# Fitting an antibody to a DUF5348 protein

An arginine sits on a strand of our target, with two phenylalanines and a tyrosine close by. The target is a DUF5348 domain-containing protein from Bacillales, and the binder is an antibody Fv, its heavy chain (HC) and light chain (LC) each numbered sequentially. Every structure and every shift in binding here is computed rather than measured.

Target: MTIYQEMIYDDDSDRWIVDFNGRFYGLHCGETFELAIGKTAIPCRIELDSVWYIVLQGIRFNLRKQDTYRIII

Starting design: VH: EVQLVESGGGLVQPGGSLRLSCAASGYTGIGDLENWVRQAPGKGLEWVGDITARKEEANYNQNFKDRFTISRDKSKNTAYLQMNSLRAEDTAVYYCARWVFFPKSDEIRAYWGQGTLVTVSS VL: DIQMTQSPSSLSASVGDRVTITCRASESNYNIRFNDINWFQQKPGKAPKLLIYSADKLESGVPSRFSGSGSGTDFTLTISSLQPEDFATYYCHQFYGDKQAFGQGTKVEIK

Co-folded model of the target and the binder:
């Protein structure tokens, strides 16, 4: 059984945080997880330069602060 | 600083109902878990359940799920524990407690109320 | 359901002794990002107080004689030099999925 978590942006801490049923965890640069895209989950790594982004199969995707992402971590 | 005050405890007969309140004041961080924890006389702590601040989803110790309901009123910064079909073994001090998460520092803080006594007796 | 078993259930020790309390979870929490074991202290007639969070992190204002360790299913709270004010009952606690659980408690008595 695959359990997905939601990843959201927290303005106060300038961190992407993961919601584990109300218990929050702040992601650090270099951490890896799988991003849910459609029916699949794809490995990626979160990083920060001028904006927060992920590296997914060698491709950079800038995270949108207003979006909620589903992940396996 | 968060302060929690329970109210609504008292004497109730078996089979009865009671609603406890937990009023909170002060600053709270994100991702608060608002908990109910009970302690029967001379016994240990027992987690009853919680409600999440972000999704307002209640989670329960399975032993209570069919009799107890946790809710909150955001406008009053107050959580509630509705207890139905009460039994003698539900006699306990009931605490509200709040786990507050600080993602920037990976810190957890815990705040507790003073507890309110519920006595279930004929 | 997750069960937390503490050992011992009670102990008596002298001021200055090293005290060790163990906590065993019936199932391992395999989220590698954090250990979700916490330790609470409760003195008679008072609400509990958080001492240790995330297995080994000391809460602000807690004396450095308290420490936590462990991983997987086995966790330990240690008081390096017991003081008179450490008379209390100690509880381990775990987040596990959408549930939480407390151990049954360890009562520490000072001779």
């Amino acid at each position: 059984m695959t359990i997905y978590q939601e990843m959201i942006y927290d303005d106060d801490s300038d961190r992407w945080i993961v919601d584990f049923n109300g218990r929050f965890y702040g992601l650090h640069c270099g951490e890896t997880f799988e991003l849910a895209i459609g029916k699949t989950a794809i490995p990626c790594r979160i990083e920060l330069d001028s904006v927060w982004y992920i590296v997914l199969q060698g491709i950079r995707f800038n995270l949108r602060k207003q979006d909620t992402y589903r992940i396996i971590i | 600083e968060v302060q929690l005050v329970e109210s609504g405890g008292g004497l109730v007969q078996p089979g009865g109902s009671l609603r406890l309140s937990c009023a909170a004041s002060g600053y709270t961080g994100i991702g608060d878990l608002e908990n109910w924890v009970r302690q029967a006389p001379g016994k240990g702590l027992e987690w009853v359940g919680d409600i999440t601040a972000r999704k307002e989803e209640a989670n329960y110790n399975q032993n209570f799920k069919d009799r107890f309901t946790i809710s909150r009123d955001k406008s009053k910064n107050t959580a509630y524990l509705q207890m139905n079909s009460l039994r003698a073994e539900d006699t306990a001090v009931y605490y509200c407690a709040r786990w507050v998460f600080f993602p920037k520092s990976d810190e957890i803080r815990a705040y507790w109320g003073q507890g309110t006594l519920v006595t279930v007796s004929s | 359901d997750i069960q937390m078993t503490q050992s011992p259930s009670s102990l008596s020790a002298s001021v200055g002794d090293r005290v060790t309390i163990t906590c065993r979870a019936s199932e391992s929490n395999y989220n590698i990002r954090f250990n979700d074991i916490n330790w609470f202290q409760q003195k008679p007639g008072k609400a509990p107080k958080l001492l240790i969070y995330s297995a080994d992190k000391l809460e602000s204002g807690v004396p450095s004689r308290f420490s936590g360790s462990g991983s997987g299913t086995d966790f330990t709270l240690t008081i390096s030099s017991l003081q008179p004010e450490d008379f209390a009952t100690y509880y381990c606690h775990q987040f596990y999925g959408d549930k939480q659980a407390f151990g049954q408690g360890t009562k520490v008595e000072i001779k």

Each variant is made from, and compared with, the best design so far, which we call the baseline.

## 1. HC Arg54 to Asp

HC Arg54, in CDR-H2, forms salt bridges with target Glu6 and Asp19 and rests against Ile8 and Phe24. Would Asp here bind more poorly, as a colleague suggests?

Yes, far more poorly, by prediction. No reliable pose emerges, but a carboxylate facing two target acids would probably be repelled.

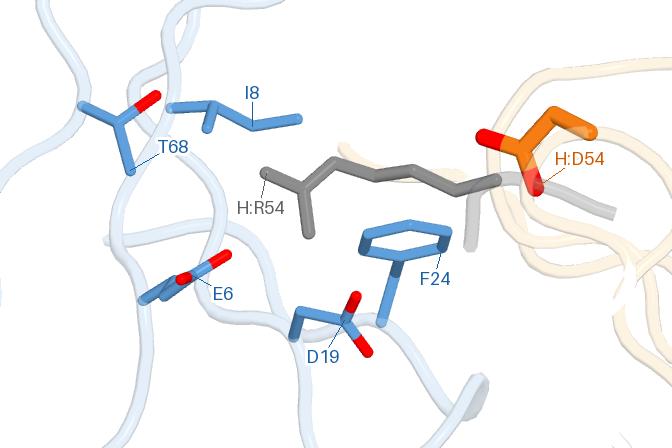
HC Arg54 to Asp, overlaid on the earlier pose, with the old side chain gray, the new one orange, and target residues including Glu6 and Asp19 blue. Throughout, dashed lines are the polar contacts of just the one model drawn; the description keeps to bonds found in a majority of the models.

## 2. HC Gly31 to Thr and HC Asp106 to His

HC Gly31, in CDR-H1, grazes target Gly22 and Phe24, while HC Asp106, in CDR-H3, hydrogen-bonds to target His28. Is binding preserved with Thr and His in their places?

No, predicted binding falls sharply. With two changes and no trustworthy structure, we cannot say which is responsible.

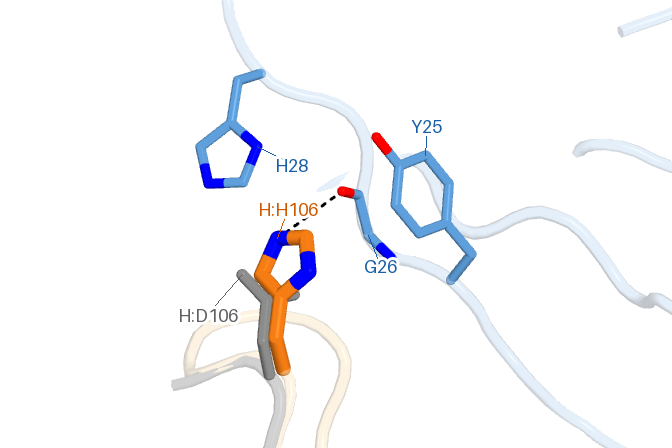
HC Asp106 to His, near target Tyr25, Gly26 and His28.

## 3. LC Gly97 to His

LC Gly97, in CDR-L3, only brushes target Asn21. Can you tell me whether His makes a weaker binder?

Not weaker, just about equivalent in the model. His gains a hydrogen bond to target Asn21, perhaps merely replacing one with water. We keep Gly.

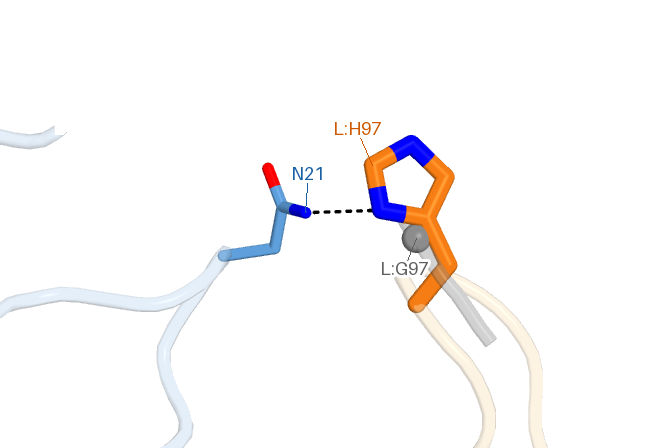
LC Gly97 to His, beside target Asn21.

## 4. LC Arg33 to Thr and LC Asp98 to Lys

LC Arg33, in CDR-L1, lies against target Tyr25 and Ile73, pairs with Glu31 and hydrogen-bonds to the Thr32 backbone. LC Asp98, in CDR-L3, touches target Asn21. Is it true that this variant binds less well?

Yes, the predicted loss is large, and the pose is uncertain. Losing the arginine's reach and charge could matter, but so could the charge reversal at LC 98.

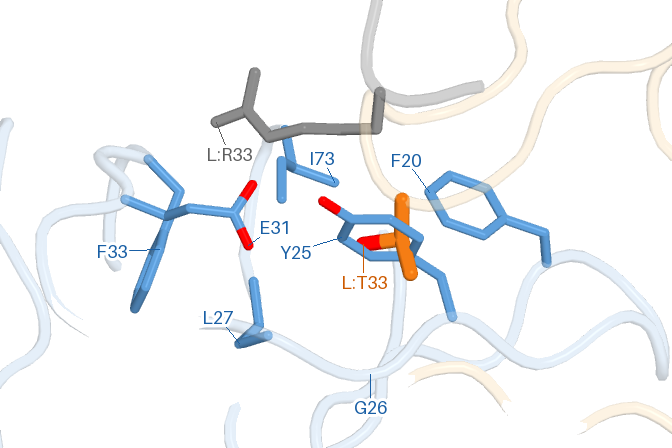
LC Arg33 to Thr, overlaid on the earlier pose near target Tyr25, Glu31 and Ile73.

## 5. HC Arg54 to Lys

Return to HC Arg54 and its salt bridges to target Glu6 and Asp19. Does binding hold up with Lys?

No, it is predicted to drop steeply, with no dependable pose. Positive charge alone seems insufficient: arginine's broad guanidinium can engage two acids in a way that lysine's single amine may not.

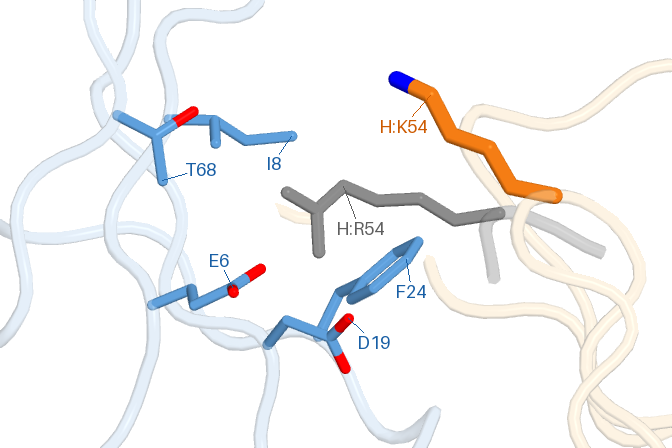
HC Arg54 to Lys, with target Glu6, Ile8, Asp19 and Phe24.

## 6. HC Phe101 to Tyr and LC Phe95 to Val

These rings, in CDR-H3 and CDR-L3, both press on target Arg23. Might the two changes make a weaker binder?

Not weaker; predicted to be stronger, in fact, and both enter the baseline. HC Tyr101 lies against target Ile17 and Phe24 and hydrogen-bonds to the Gly26 backbone, while LC Val95 still touches target Arg23.

Elsewhere, HC Asp106 pairs with target Arg15, HC Pro103 meets target Asp10, and LC Tyr30 meets target Phe20. HC Arg54 loses target Phe24, and LC Asp98 loses target Asn21. The new hydroxyl is a plausible cause of the gain, but neither change is tested alone.

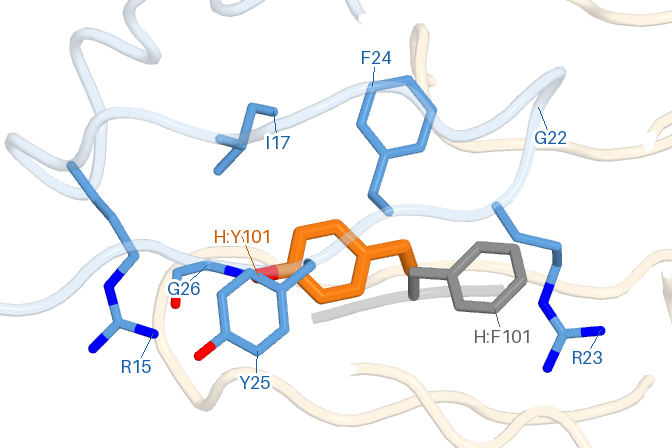
HC Phe101 to Tyr, among target Ile17, Arg23, Phe24 and Gly26.

## 7. LC Asn31 to Tyr

LC Asn31, in CDR-L1, touches target Phe20 and hydrogen-bonds to the Ile73 backbone. A colleague expects Tyr to bind more poorly; do you agree?

Computed binding is comparable, and Asn stays. Tyr keeps the Phe20 contact but loses the hydrogen bond, and LC Tyr30 leaves target Phe20, suggesting that neither lost contact is essential.

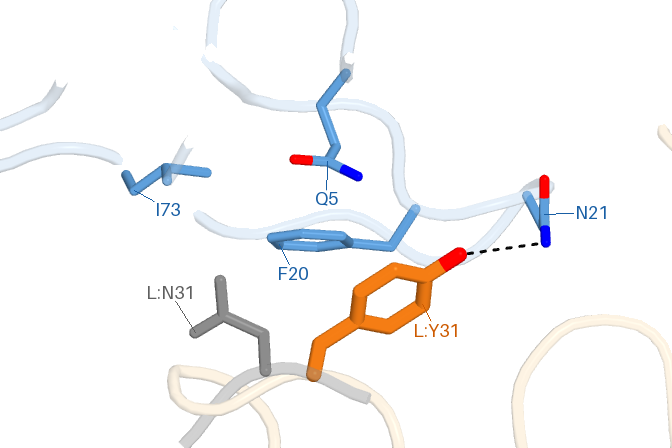
LC Asn31 to Tyr, near target Phe20 and Ile73.

## 8. HC Tyr101 to Asp and LC Val95 to Gln

HC Tyr101 contacts target Ile17, Phe24 and Gly26, and LC Val95 contacts target Arg23. Is binding preserved with Asp and Gln?

No, modelled binding is greatly reduced, and the antibody cannot be placed reliably. Burying polar groups where nonpolar surfaces met is probably costly, though we cannot divide the blame.

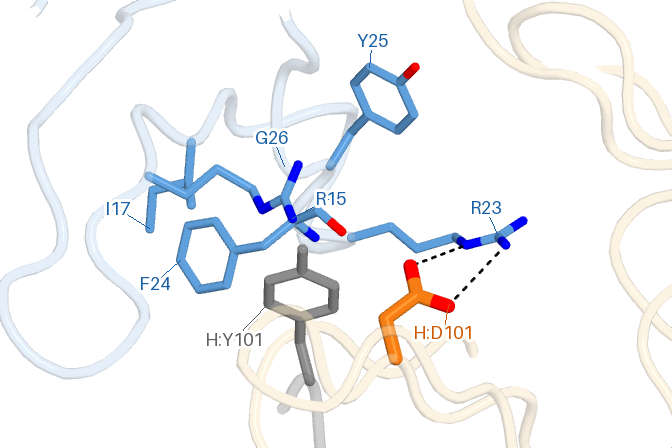
HC Tyr101 to Asp, with target Ile17, Phe24 and Gly26.

## 9. LC Val95 to Trp

LC Val95 sits against target Arg23. I wonder, does Trp make this a weaker binder?

It makes a stronger one, by prediction, and is carried forward. Trp covers both target Gly22 and Arg23, and its flat indole probably suits the exposed glycine backbone and neighbouring arginine. The gain comes although LC Tyr30 leaves target Phe20, and LC Asn31 and Arg33 lose their hydrogen bonds to the target backbone.

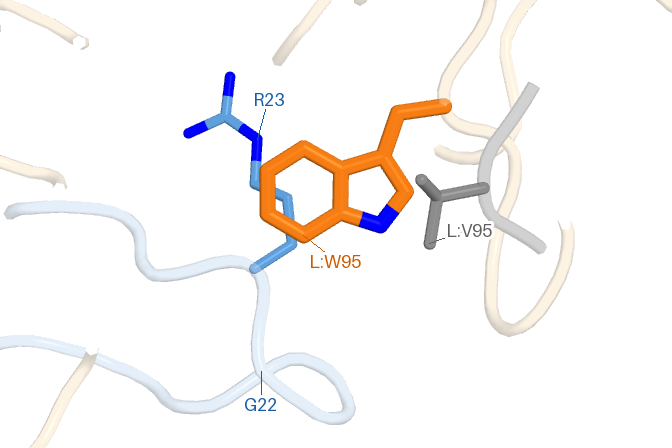
LC Val95 to Trp, beside target Gly22 and Arg23.

## 10. HC Gly31 to Phe

HC Gly31 scarcely reaches target Gly22 and Phe24. Is it true that Phe here binds more poorly?

No, it is predicted to bind more strongly, and it joins the baseline. The ring settles against target Asp10, Ile17 and Phe24, probably covering nonpolar surface that glycine leaves open. Meanwhile, LC Asn31 loses target Phe20, and LC Arg33 loses its salt bridge to target Glu31.

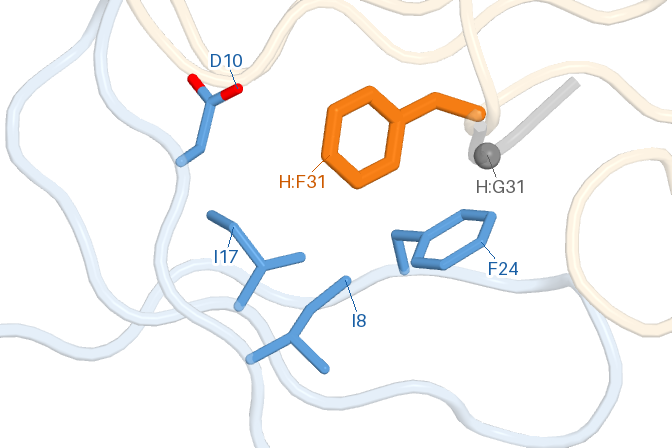
HC Gly31 to Phe, with target Ile8, Asp10, Ile17 and Phe24.

## 11. LC Arg33 to Ser

LC Arg33 now rests on target Tyr25 and Ile73. Is binding maintained with Ser?

No, predicted binding is reduced. Ser makes no lasting contact, so the arginine's length appears useful even without its salt bridge.

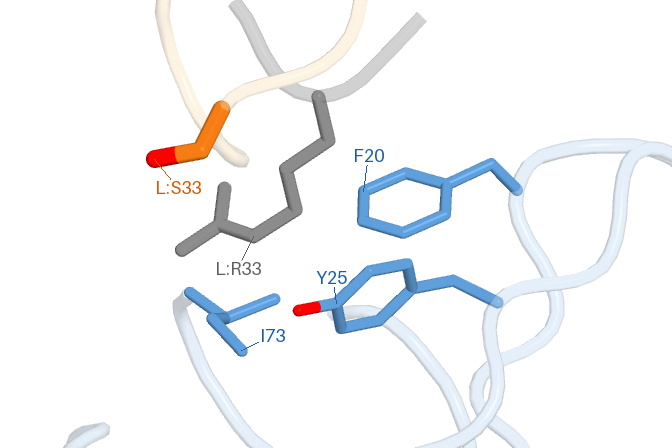
LC Arg33 to Ser, near target Phe20, Tyr25 and Ile73.

## 12. LC Phe34 to Ile

LC Phe34, in CDR-L1, nestles among target Phe20, Arg23 and Tyr25. Would you say Ile weakens binding?

The prediction is about level, so Phe stays. Ile holds target Phe20 and Arg23 but loses Tyr25. Neighbours may compensate: LC Tyr30 and Asn31 regain target Phe20, and LC Asn31 again hydrogen-bonds to the target's Ile73 backbone.

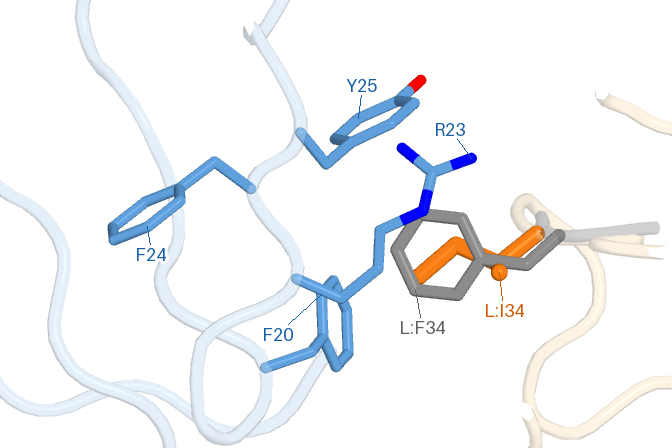
LC Phe34 to Ile, among target Phe20, Arg23 and Tyr25.

## 13. HC Arg54 to Tyr and LC Tyr30 to Phe

In this baseline, HC Arg54 bridges target Glu6 and Asp19 and touches Ile8 and, once more, Phe24. LC Tyr30, in CDR-L1, skims target Phe20 and Arg23. Does this variant bind more poorly, as my colleague thinks?

Yes, the prediction agrees. HC Tyr54 keeps the packing and hydrogen-bonds to target Glu6, while LC Phe30 finds no stable contact. HC Phe31, Lys55 and Tyr101 add packing against target Ile8, Glu6 and Tyr25, respectively. The lost salt bridges probably outweigh this, though the LC change may contribute.

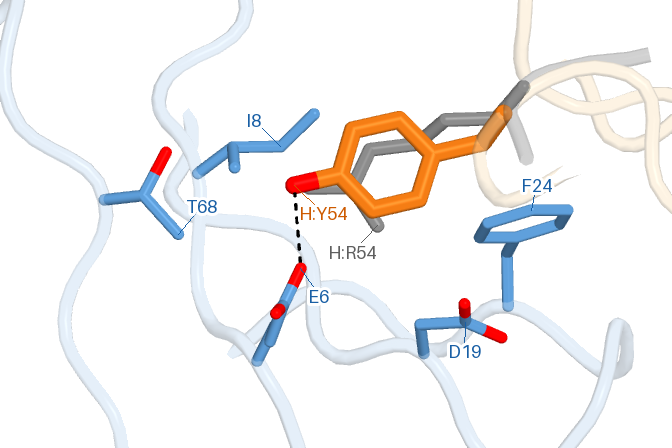
HC Arg54 to Tyr, with target Glu6, Ile8, Asp19 and Phe24.

## 14. LC Phe34 to Tyr

Recall that LC Phe34 touches target Phe20, Arg23 and Tyr25. Is binding preserved when we add a hydroxyl?

No, computed binding declines. Tyr keeps target Phe20, touches Ile73 and hydrogen-bonds to its backbone, but leaves Arg23 and Tyr25. New contacts from HC Asp106, HC Ile108 and LC Arg33 do not make up the difference. Since Ile gives up target Tyr25 without penalty, leaving Arg23 is the likelier cost.

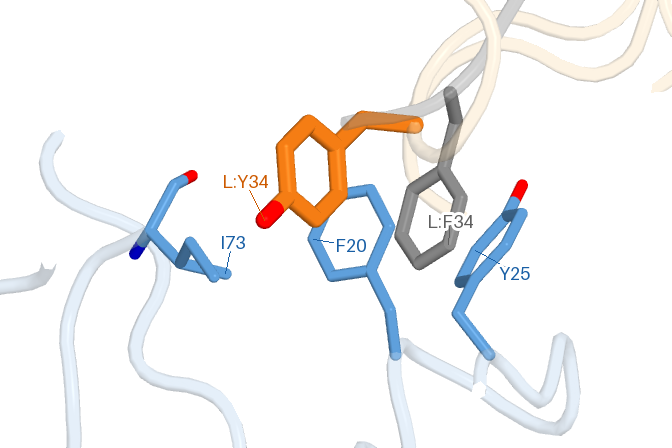
LC Phe34 to Tyr, with the old binder overlaid on the new pose near target Phe20, Tyr25 and Ile73.

## 15. HC Arg54 to His

HC Arg54 spans target Glu6, Asp19, Ile8 and Phe24. Can you tell me whether His makes a weaker binder?

Yes, a weaker one in the model. His hydrogen-bonds to target Asp19 and touches Phe24. HC Phe31, LC Asn31 and LC Arg33 gain contacts, while HC Pro103 loses target Asp10. Shorter and mostly neutral, His presumably cannot replace the salt bridges.

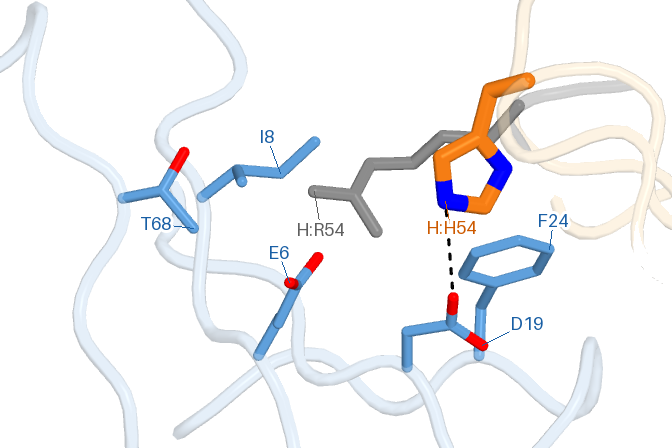
HC Arg54 to His, with target Glu6, Ile8, Asp19 and Phe24.

## What does this target want?

The best design carries HC Gly31 to Phe, HC Phe101 to Tyr and LC Phe95 to Trp, by way of Val. Its interface is confidently modelled, and its predicted binding is far better than at the start.

Final design: VH: EVQLVESGGGLVQPGGSLRLSCAASGYTGIFDLENWVRQAPGKGLEWVGDITARKEEANYNQNFKDRFTISRDKSKNTAYLQMNSLRAEDTAVYYCARWVYFPKSDEIRAYWGQGTLVTVSS VL: DIQMTQSPSSLSASVGDRVTITCRASESNYNIRFNDINWFQQKPGKAPKLLIYSADKLESGVPSRFSGSGSGTDFTLTISSLQPEDFATYYCHQWYGDKQAFGQGTKVEIK

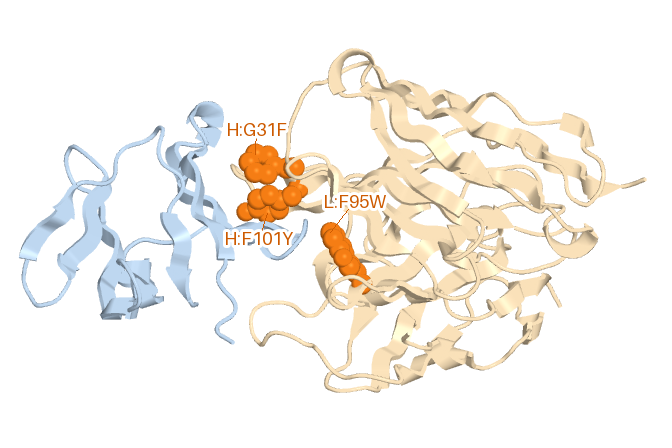
The final complex, with the target pale blue, the binder pale orange and side chains that differ from the start as orange spheres.

The predictions favor arginine at HC 54, facing target Glu6 and Asp19. Over target Ile17 and Phe24 they favor aromatic rings: Phe at HC 31 and, with less direct evidence, Tyr at HC 101, which also reaches the target backbone. Around target Arg23 they favor Trp at LC 95 and nonpolar Phe or Ile at LC 34, beside an untested salt bridge from LC Asp36. Target Tyr25 and Ile73 appear to suit the long side chain of LC Arg33.

The predictions argue against replacing HC Arg54, even with Lys, shortening LC Arg33, adding a hydroxyl at LC 34, or pairing Asp at HC 101 with Gln at LC 95. And as LC His97 and LC Tyr34 show, a new hydrogen bond need not improve predicted binding.